Engineer: The target is a PIN domain-containing protein from Halobacteria.

Target sequence: MSVIVLDANAVIMHGRTFPERVHAAVEADAKLVLPRSVKQELVDDVLDAENAPDNHRAAARAIQNLIDEGYLVLHSPDYDAYSGVIDEARRRIADNSLPEHDVKADQYIPALVTELAQDEGVTLVTADRKLRETVRAITERQNVADQVTLCDPLTVL

Starting binder: GKYDKVIRESREQIAELRAAGEDEAADHLEDVLSWFFYLAKNPYTAEKLAKSLRAVLKEHQKILDAQ

The predicted pose of the binder on its target:
């Protein structure tokens, strides 16, 4: 059994149909993982913002409902065990072309994928080339690359 | 700005989709464009979201081409 890990773009690219697509995927036996860092960005930061637009607040509440109902599983890597992987991912994604702090949620995704790939097949859904390259490099070095599949958001959900 | 073309193309395609009666696809593109404006606060995030917009534009163009 494999798990499907969603980056922020995988959520955003489906717009308001995202909840319906999640329901359909889970009804078809998919296990969907939302990184805690992505939840922070798309749900917590939106709902905590004083003047977030109504449509973004509605989307954030819909995502929270999916988590509360068990349709999305919220996960983070063991930060202590994977601190080196997180640091490496941040540096690789920044690639001397932007400040490392601008990487934000994406820095945690290679560690999360690596951790999950120890015990199961993992599909990471992302269109971001730098993130895909980083995940591929890290999972190869961590000897779990054969457990990991990279898919485009528009082809998987 | 750097993203003026993709923003303009998104708005034009939304109008084309609505004129063709493809309101769900138009709503979809509007949602992604709205997230772009809300989240694209640094160059990394802006480029990622612009790539997402371009991918959606390409996919929806197939709908218009099939008209």
């Amino acid at each position: 059994m494999s798990v499907i890990v969603l980056d922020a773009n995988a959520v955003i690219m489906h717009g308001r149909t995202f909840p319906e697509r999640v329901h359909a995927a889970v009804e078809a036996d998919a296990k969907l993982v939302l990184p805690r860092s992505v939840k922070q960005e798309l749900v917590d930061d939106v709902l905590d913002a004083e003047n977030a637009p109504d449509n973004h607040r509605a989307a954030a509440r819909a995502i929270q409902n999916l988590i509360d109902e068990g349709y999305l599983v919220l996960h983070s890597p063991d930060y202590d065990a994977y601190s080196g992987v997180i640091d490496e991912a941040r540096r690789r994604i920044a690639d001397n072309s932007l400040p490392e702090h601008d990487v934000k949620a994406d820095q945690y995704i290679p560690a999360l994928v690596t951790e999950l790939a120890q015990d199961e097949g993992v599909t990471l859904v992302t269109a971001d080339r730098k993130l895909r390259e980083t995940v591929r490099a890290i999972t190869e070095r961590q000897n779990v690359a054969d457990q990991v599949t990279l898919c485009d958001p528009l082809t998987v959900l | 700005g750097k993203y003026d073309k993709v923003i303009r193309e998104s708005r034009e395609q939304i109008a084309e989709l609505r004129a063709a009666g493809e309101d769900e696809a138009a709503d979809h593109l509007e949602d992604v464009l709205s997230w772009f404006f809300y989240l694209a606060k640094n160059p990394y995030t802006a480029e990622k979201l612009a790539k997402s917009l371009r991918a959606v534009l390409k996919e929806h163009q197939k709908i218009l081409d099939a008209q």

Analyst: Every structure here, and every gain, loss or lack of change in binding, is computed rather than measured.

Engineer: The first round changes the binder's E to Q at position 59. What happens?

Analyst: Computed binding is essentially unchanged, so the baseline stays. Both side chains rest against the target's L154 from helix 3, suggesting that this contact doesn't need a charge.

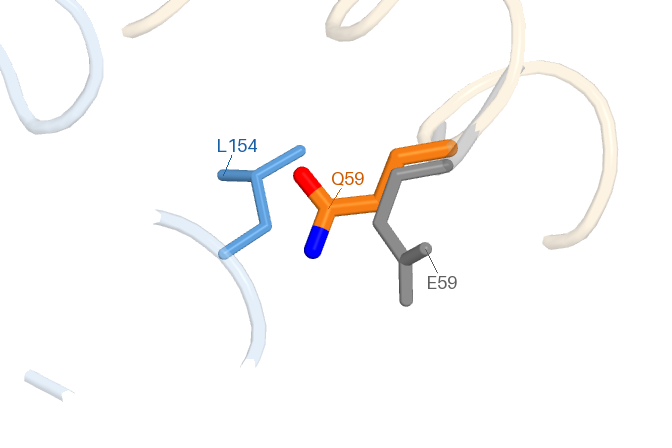
E to Q at position 59 beside the target's L154, with the old side chain gray, the new one orange and target residues blue. Each close-up shows one of several predicted models, with close polar atoms joined by dashes; the text goes by what most predictions agree on, which may be fewer bonds.

Engineer: What about Y to K at position 38, N to F at 42 and A to I at 55?

Analyst: Predicted binding is weaker, and the variant can't be placed reliably on the target. The baseline's Y38, in helix 2, lies against the target's V46, A52, P53 and H56. Lysine may suit that largely nonpolar patch poorly, though the other substitutions could contribute.

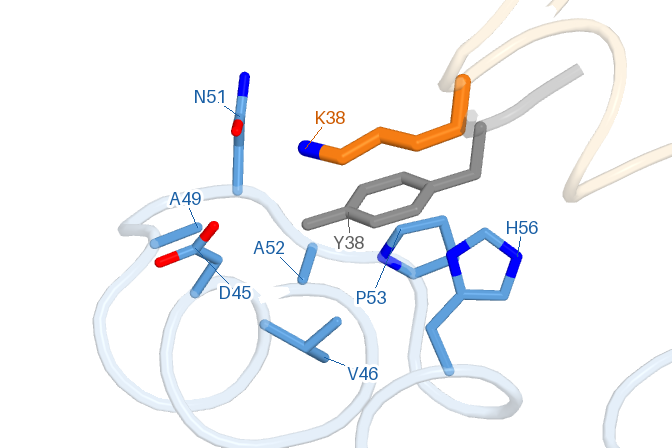
Y to K at position 38, with target residues including V46, A52, P53 and H56.

Engineer: And S to H at position 52 alone?

Analyst: It is predicted to bind more weakly, with no dependable bound model. The binder's small S52 hydrogen-bonds to the target's N9 and touches its M13. A histidine ring probably needs more room than that spot offers.

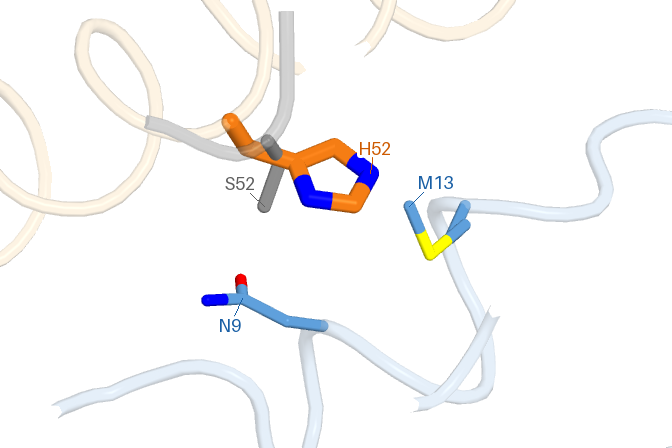
S to H at position 52, with the target's N9 and M13.

Engineer: Next come Y to W at position 38, P to W at 43 and V to F at 56.

Analyst: Computed binding goes down, and the placement is uncertain. The binder's P43 and V56 only graze the target's D102 and M13, respectively. All the replacements are larger, so crowding is plausible, but I can't say where.

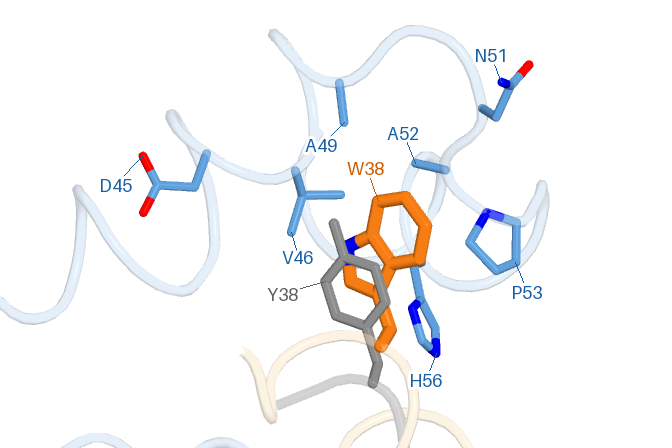
Y to W at position 38, with target residues including V46, P53 and H56.

Engineer: How about W to S at position 35, Y to I at 38 and N to Y at 42?

Analyst: Predicted binding is much weaker, without a trustworthy arrangement. The baseline's W35 covers the target's I12, L42, V46 and H56. Removing its ring along with that of neighbouring Y38 likely leaves much of this hydrophobic surface uncovered.

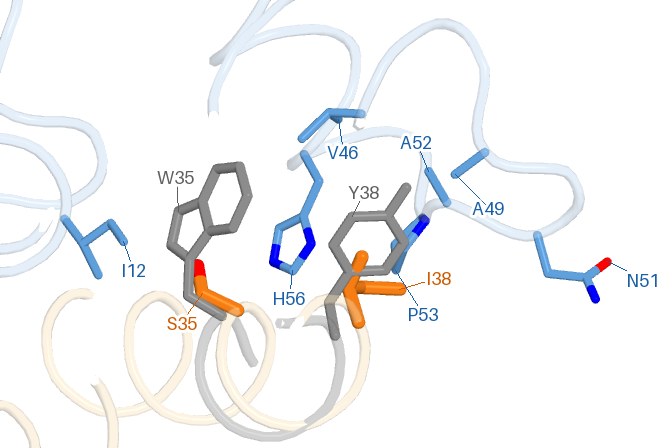
Y to I at position 38 and W to S at 35, with target residues including I12, V46 and H56.

Engineer: Suppose we take D to Q at position 31, Y to N at 38 and K to L at 48.

Analyst: Computed binding falls sharply, and no convincing complex emerges. Besides the ring at 38, the binder gives up the charges behind salt bridges from its D31 to the target's R16 and from its K48 to the target's D106. Their individual costs can't be separated.

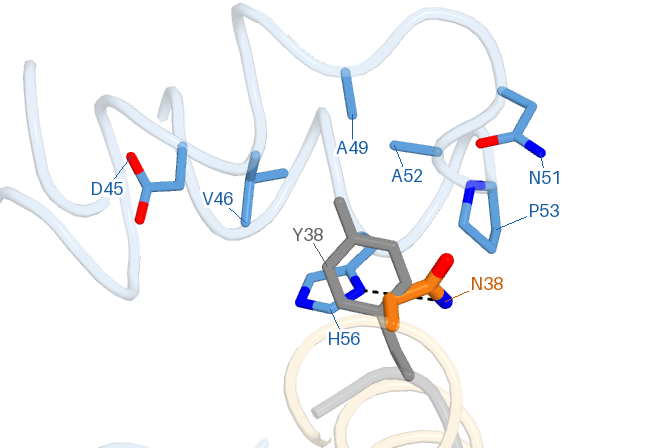
Y to N at position 38, with target residues including V46, A52, P53 and H56.

Engineer: What follows from D to Y at position 27, Y to Q at 44, A to K at 55 and V to I at 56?

Analyst: The variant is predicted to bind more weakly, and its position is unresolved. The baseline's Y44 lies along the target's I93, L98 and V103 and hydrogen-bonds to its D106 and D128. Glutamine may be too short to do both jobs. Tyrosine at 27 also can't keep the binder's salt bridge to the target's R16.

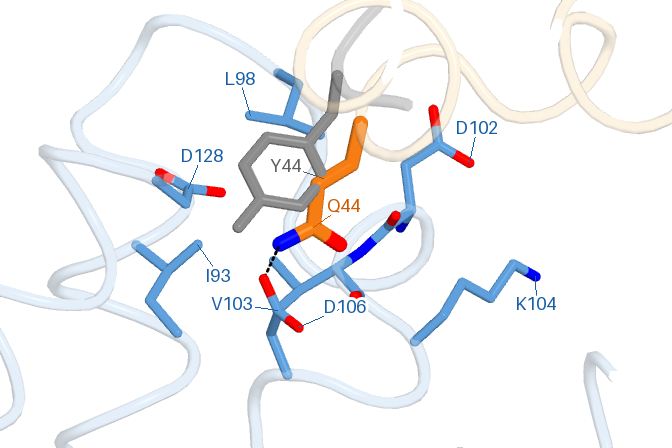
Y to Q at position 44, with target residues including I93, L98, D106 and D128.

Engineer: Now D to A at position 27, D to Y at 31 and V to R at 32.

Analyst: Predicted binding is far weaker, with no reliable model to inspect. Both binder acids that paired with the target's R16 are gone. Arginine also brings a long, charged side chain to where valine met the target's I12 and M13, probably a poor match.

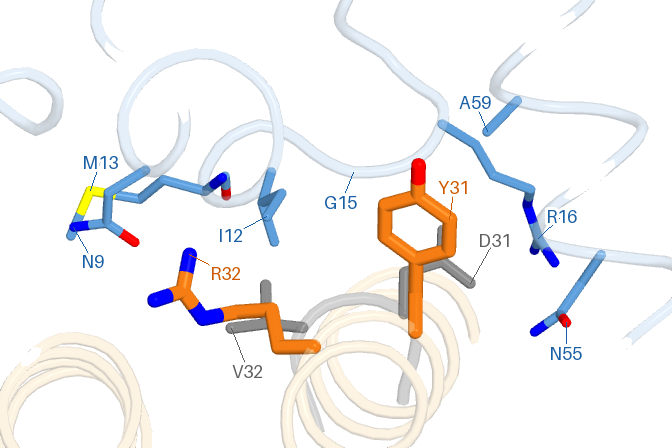
D to Y at position 31 and V to R at 32, with target residues including I12, M13 and R16.

Engineer: And H to F at position 28, V to W at 32 and W to H at 35?

Analyst: Computed binding drops steeply, and the bound geometry is unclear. Phenylalanine can't reproduce the hydrogen bond from the binder's H28 to the backbone of the target's M13. The other substitutions may spoil the hydrophobic fit around the target's I12. The starting design remains the baseline.

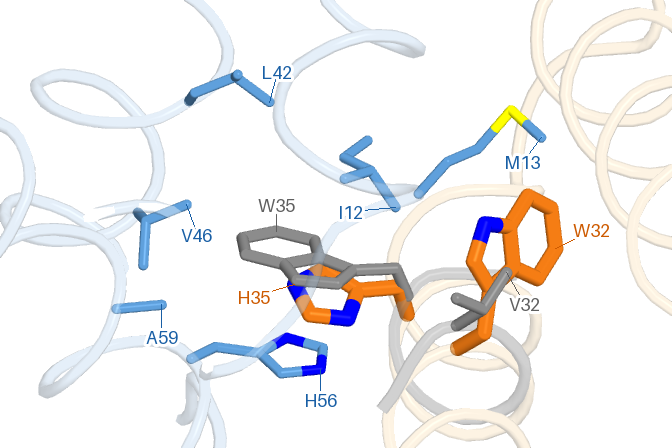
W to H at position 35 and V to W at 32, with target residues including I12, M13 and L42.

Engineer: What about D to T at position 23, H to N at 28 and K to Q at 51?

Analyst: This is predicted to bind much more tightly and becomes the baseline. In helix 2, the binder's N28 hydrogen-bonds to the backbone of both M13 and H14 on the target, where histidine bonded only to M13. In helix 3, Q51 reaches the backbone of the target's R129, whereas lysine had no lasting contact. Position 23 has none before or after. Amides suit exposed backbone groups, which may explain the gain, though no substitution is isolated.

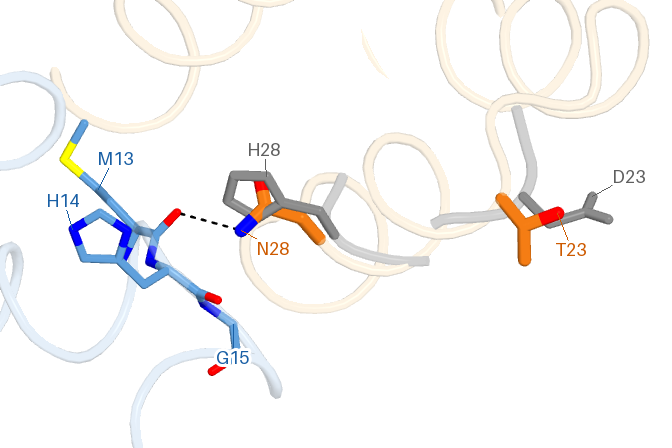
H to N at position 28 and D to T at 23, with the target's M13, H14 and G15.

Engineer: From there, N to D at position 28, S to A at 52, A to V at 55 and E to K at 59?

Analyst: Computed binding goes down. The binder's D28 trades the asparagine's hydrogen bonds for ones to the target's T17 and R16 backbone, and its K59 sits near the target's similarly charged R21. Its Q51 also loses the bond to the target's R129. These changes may outweigh the added contact of A52 and V55 with the target.

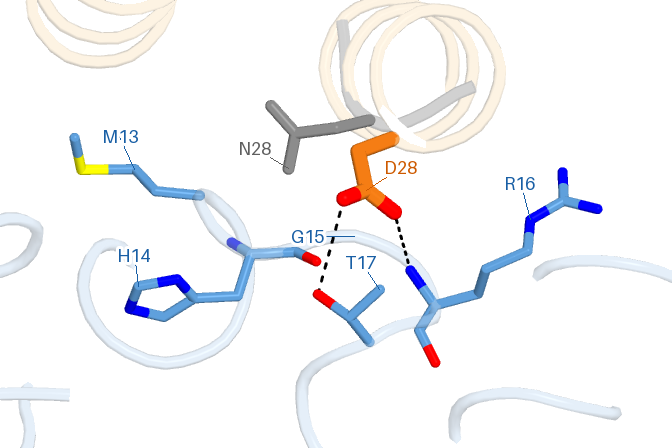
N to D at position 28, with the target's M13 through T17.

Engineer: What does Y to R at position 44 do alone?

Analyst: Predicted binding holds about level, so the baseline keeps tyrosine. Arginine still lies along the target's I93 and L98 and forms salt bridges to its D106 and D128 in place of hydrogen bonds. But the binder's K48 loses its own bridge to that D128, so the effects may cancel.

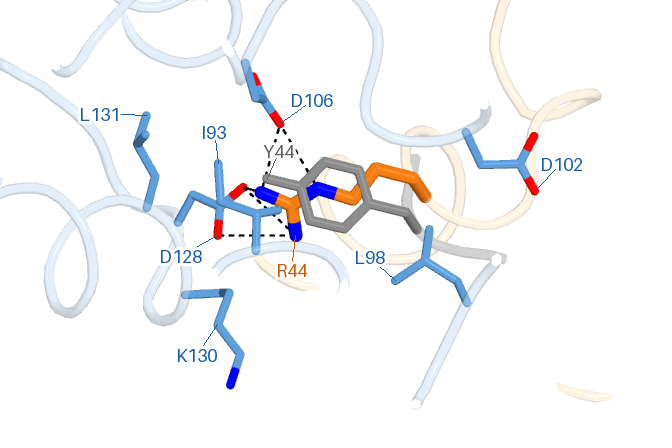
Y to R at position 44, with target residues including I93, L98, D106 and D128.

Engineer: Next, D to F at position 27, S to Q at 34 and P to E at 43.

Analyst: The design is predicted to bind far more weakly. The binder's F27 touches the target's R16 but can't form a salt bridge. Its Q34 keeps serine's hydrogen bond to the target's N55 but loses the one to H56, and its E43 has no lasting contact. The lost polar pairings are plausible causes.

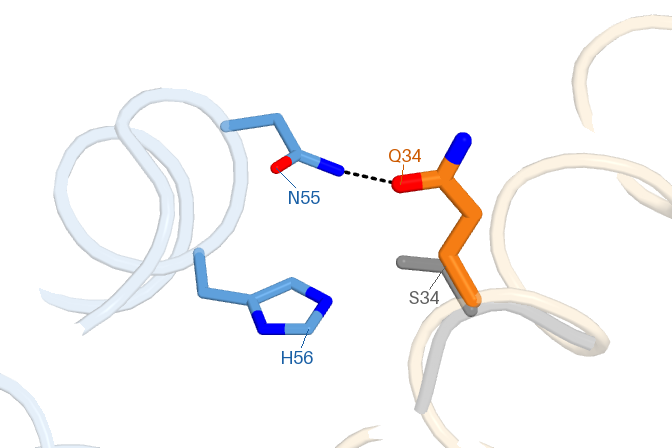
S to Q at position 34, with the target's N55 and H56.

Engineer: How about E to R at position 24, Y to L at 38, L to V at 39 and Y to W at 44?

Analyst: Computed binding goes down a long way, and the placement is doubtful. The binder's E24 had touched the target's T17, and its L39 had brushed the target's I12, E41 and L42. Replacing Y38 again accompanies a predicted loss, although always alongside other substitutions.

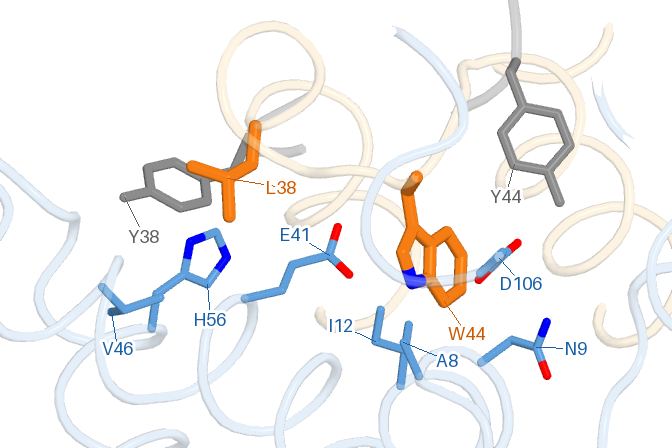
Y to W at position 44 and Y to L at 38, overlaid on the baseline's pose, with target residues including I12, V46, H56 and D106.

Engineer: And D to G at position 31, Y to R at 44, T to E at 45 and A to G at 55?

Analyst: Predicted binding is stronger, and all of these carry forward. The binder's R44 forms salt bridges to the target's D106 and D128, and its Q51 gains a hydrogen bond to that D128. Its L49 regains contact with the target's I12. Yet G31 abandons the target's R16, E45 approaches the target's negative E41, and G55 still makes only glancing contact. Since arginine alone was neutral, the contacts don't clearly explain the gain.

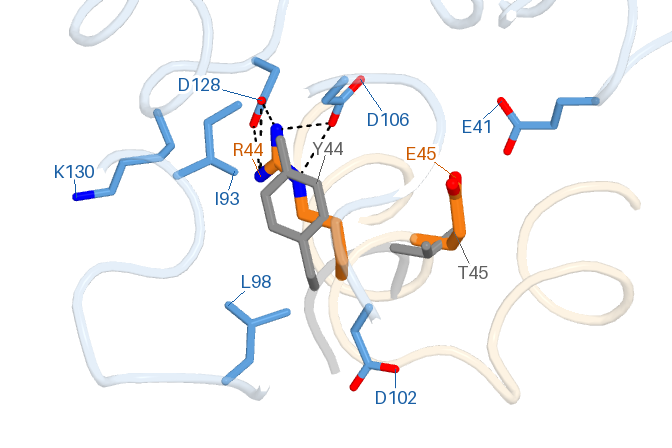
Y to R at position 44 and T to E at 45, with target residues including E41, D106 and D128.

Engineer: Then N to H at position 42, E to K at 45 and E to Q at 59?

Analyst: Computed binding falls heavily, even though the binder's K45 forms a salt bridge with the target's E41. In the binder's loop, H42 touches the target's K104 and gives up asparagine's hydrogen bond to the target's D102 backbone. Its Q51 also loses the bond to the target's D128. Position 59 was neutral earlier, so I suspect 42 or 45.

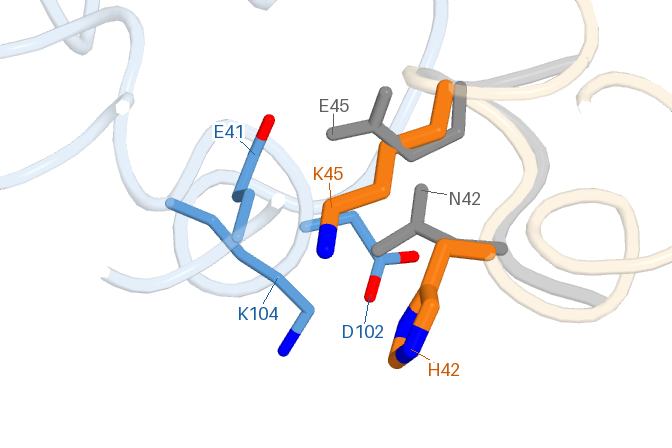
N to H at position 42 and E to K at 45, with the target's E41, D102 and K104.

Engineer: What about L to M at position 57?

Analyst: It is predicted to bind more tightly and becomes the baseline. Neither residue keeps a contact with the target, so the interface offers no explanation. An effect on the binder's own packing is possible.

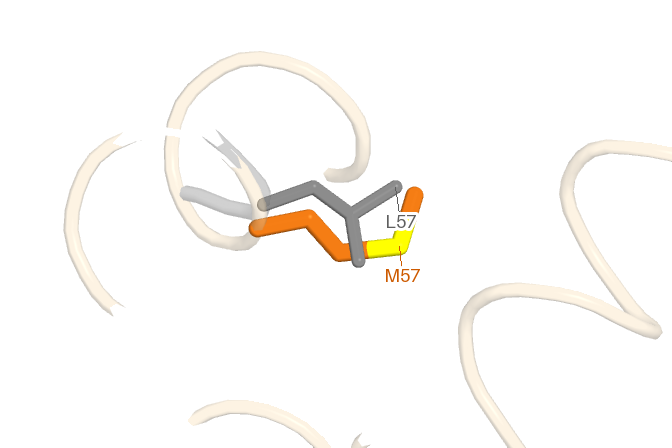
L to M at position 57, with no target residue near enough to draw.

Engineer: Now E to M at position 45, R to E at 54 and E to Q at 59.

Analyst: Computed binding goes up, and this is the new baseline. The binder's M45 lightly touches the target's A8 and E41, removing a like-charge pairing, which may help. Its K48 settles against the target's D7 and N9, while position 54 stays out of contact and Q59 stays on the target's L154. The hydrogen bonds from the binder's N42 to the target's D102 and from Q51 to the target's D128 disappear, so neither seems essential.

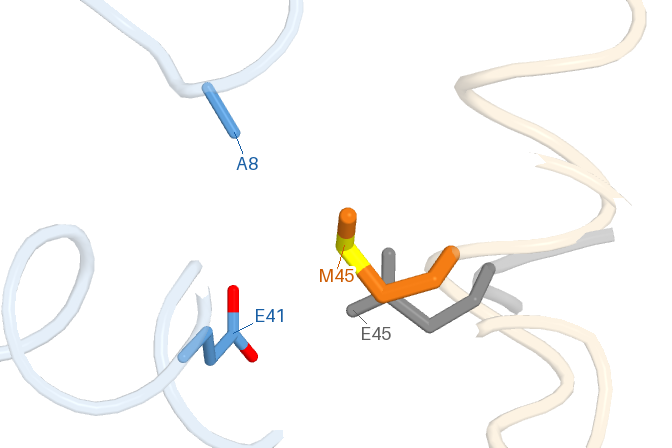
E to M at position 45, with the target's A8 and E41.

Engineer: And D to A at position 27, N to D at 42, P to F at 43 and K to E at 48?

Analyst: Predicted binding is much weaker, so the baseline stays. The binder's K48 had formed salt bridges with the target's D7, D106 and D128, and glutamate puts a negative charge among those acids. Its D42 similarly approaches the target's E41, its A27 loses the target's R16, and its F43 shifts from the target's D102 to L98. Charge mismatch is the likeliest explanation.

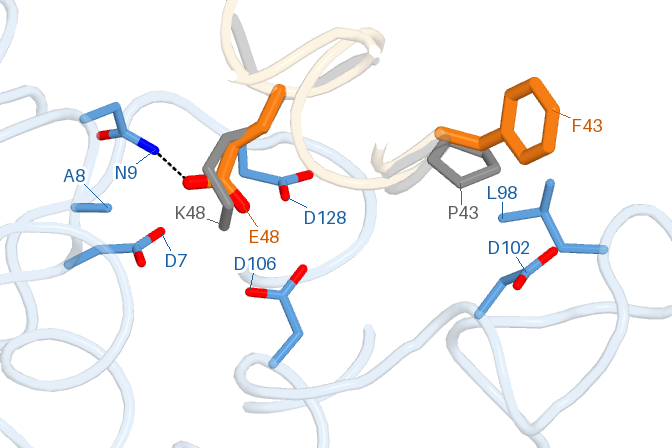
K to E at position 48 and P to F at 43, with target residues including D7, L98, D106 and D128.

Engineer: Which design comes out best?

Analyst: The baseline from round 18, which is predicted to bind far more tightly than the start and has a confidently modelled interface. It carries T23, N28, G31, R44, M45, Q51, E54, G55, M57 and Q59.

Final binder: GKYDKVIRESREQIAELRAAGETEAADNLEGVLSWFFYLAKNPRMAEKLAQSLEGVMKQHQKILDAQ

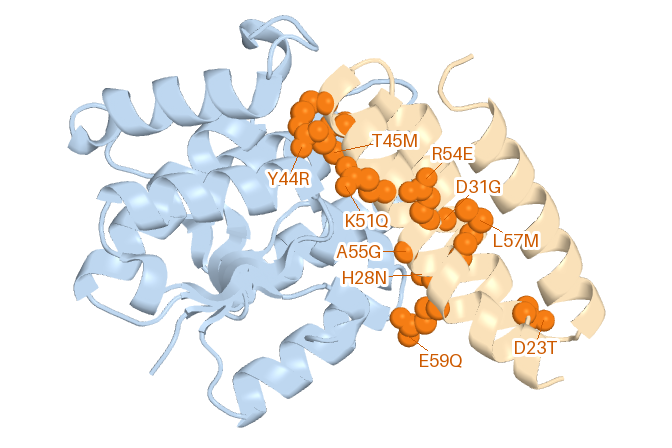
The final complex, with the target pale blue, the binder pale orange and side chains that differ from the start as orange spheres.

Engineer: So what does this target want from a binder?

Analyst: The predictions favor keeping the binder's W35 and Y38 over the target surface running from I12, L42 and V46 to P53 and H56, with nonpolar V32 and L49 against the target's I12. The target's acidic D7, D106 and D128 suit lysine at binder position 48, accompanied at 44 by arginine or tyrosine, which combine nonpolar contact with polar tips.

Around these, they favor an acid at binder position 27 for the target's R16, amides at 28 and 51 for its backbone, and small serines at 34 and 52. Methionine is favored at 57, for unclear reasons, and fits at 45.

They argue against negative charge facing the acidic cluster, bulk at 32 or 52, and replacing the rings at 35 and 38. Most of these preferences are inferred from combined substitutions, so they are firmer as a pattern than at any single position.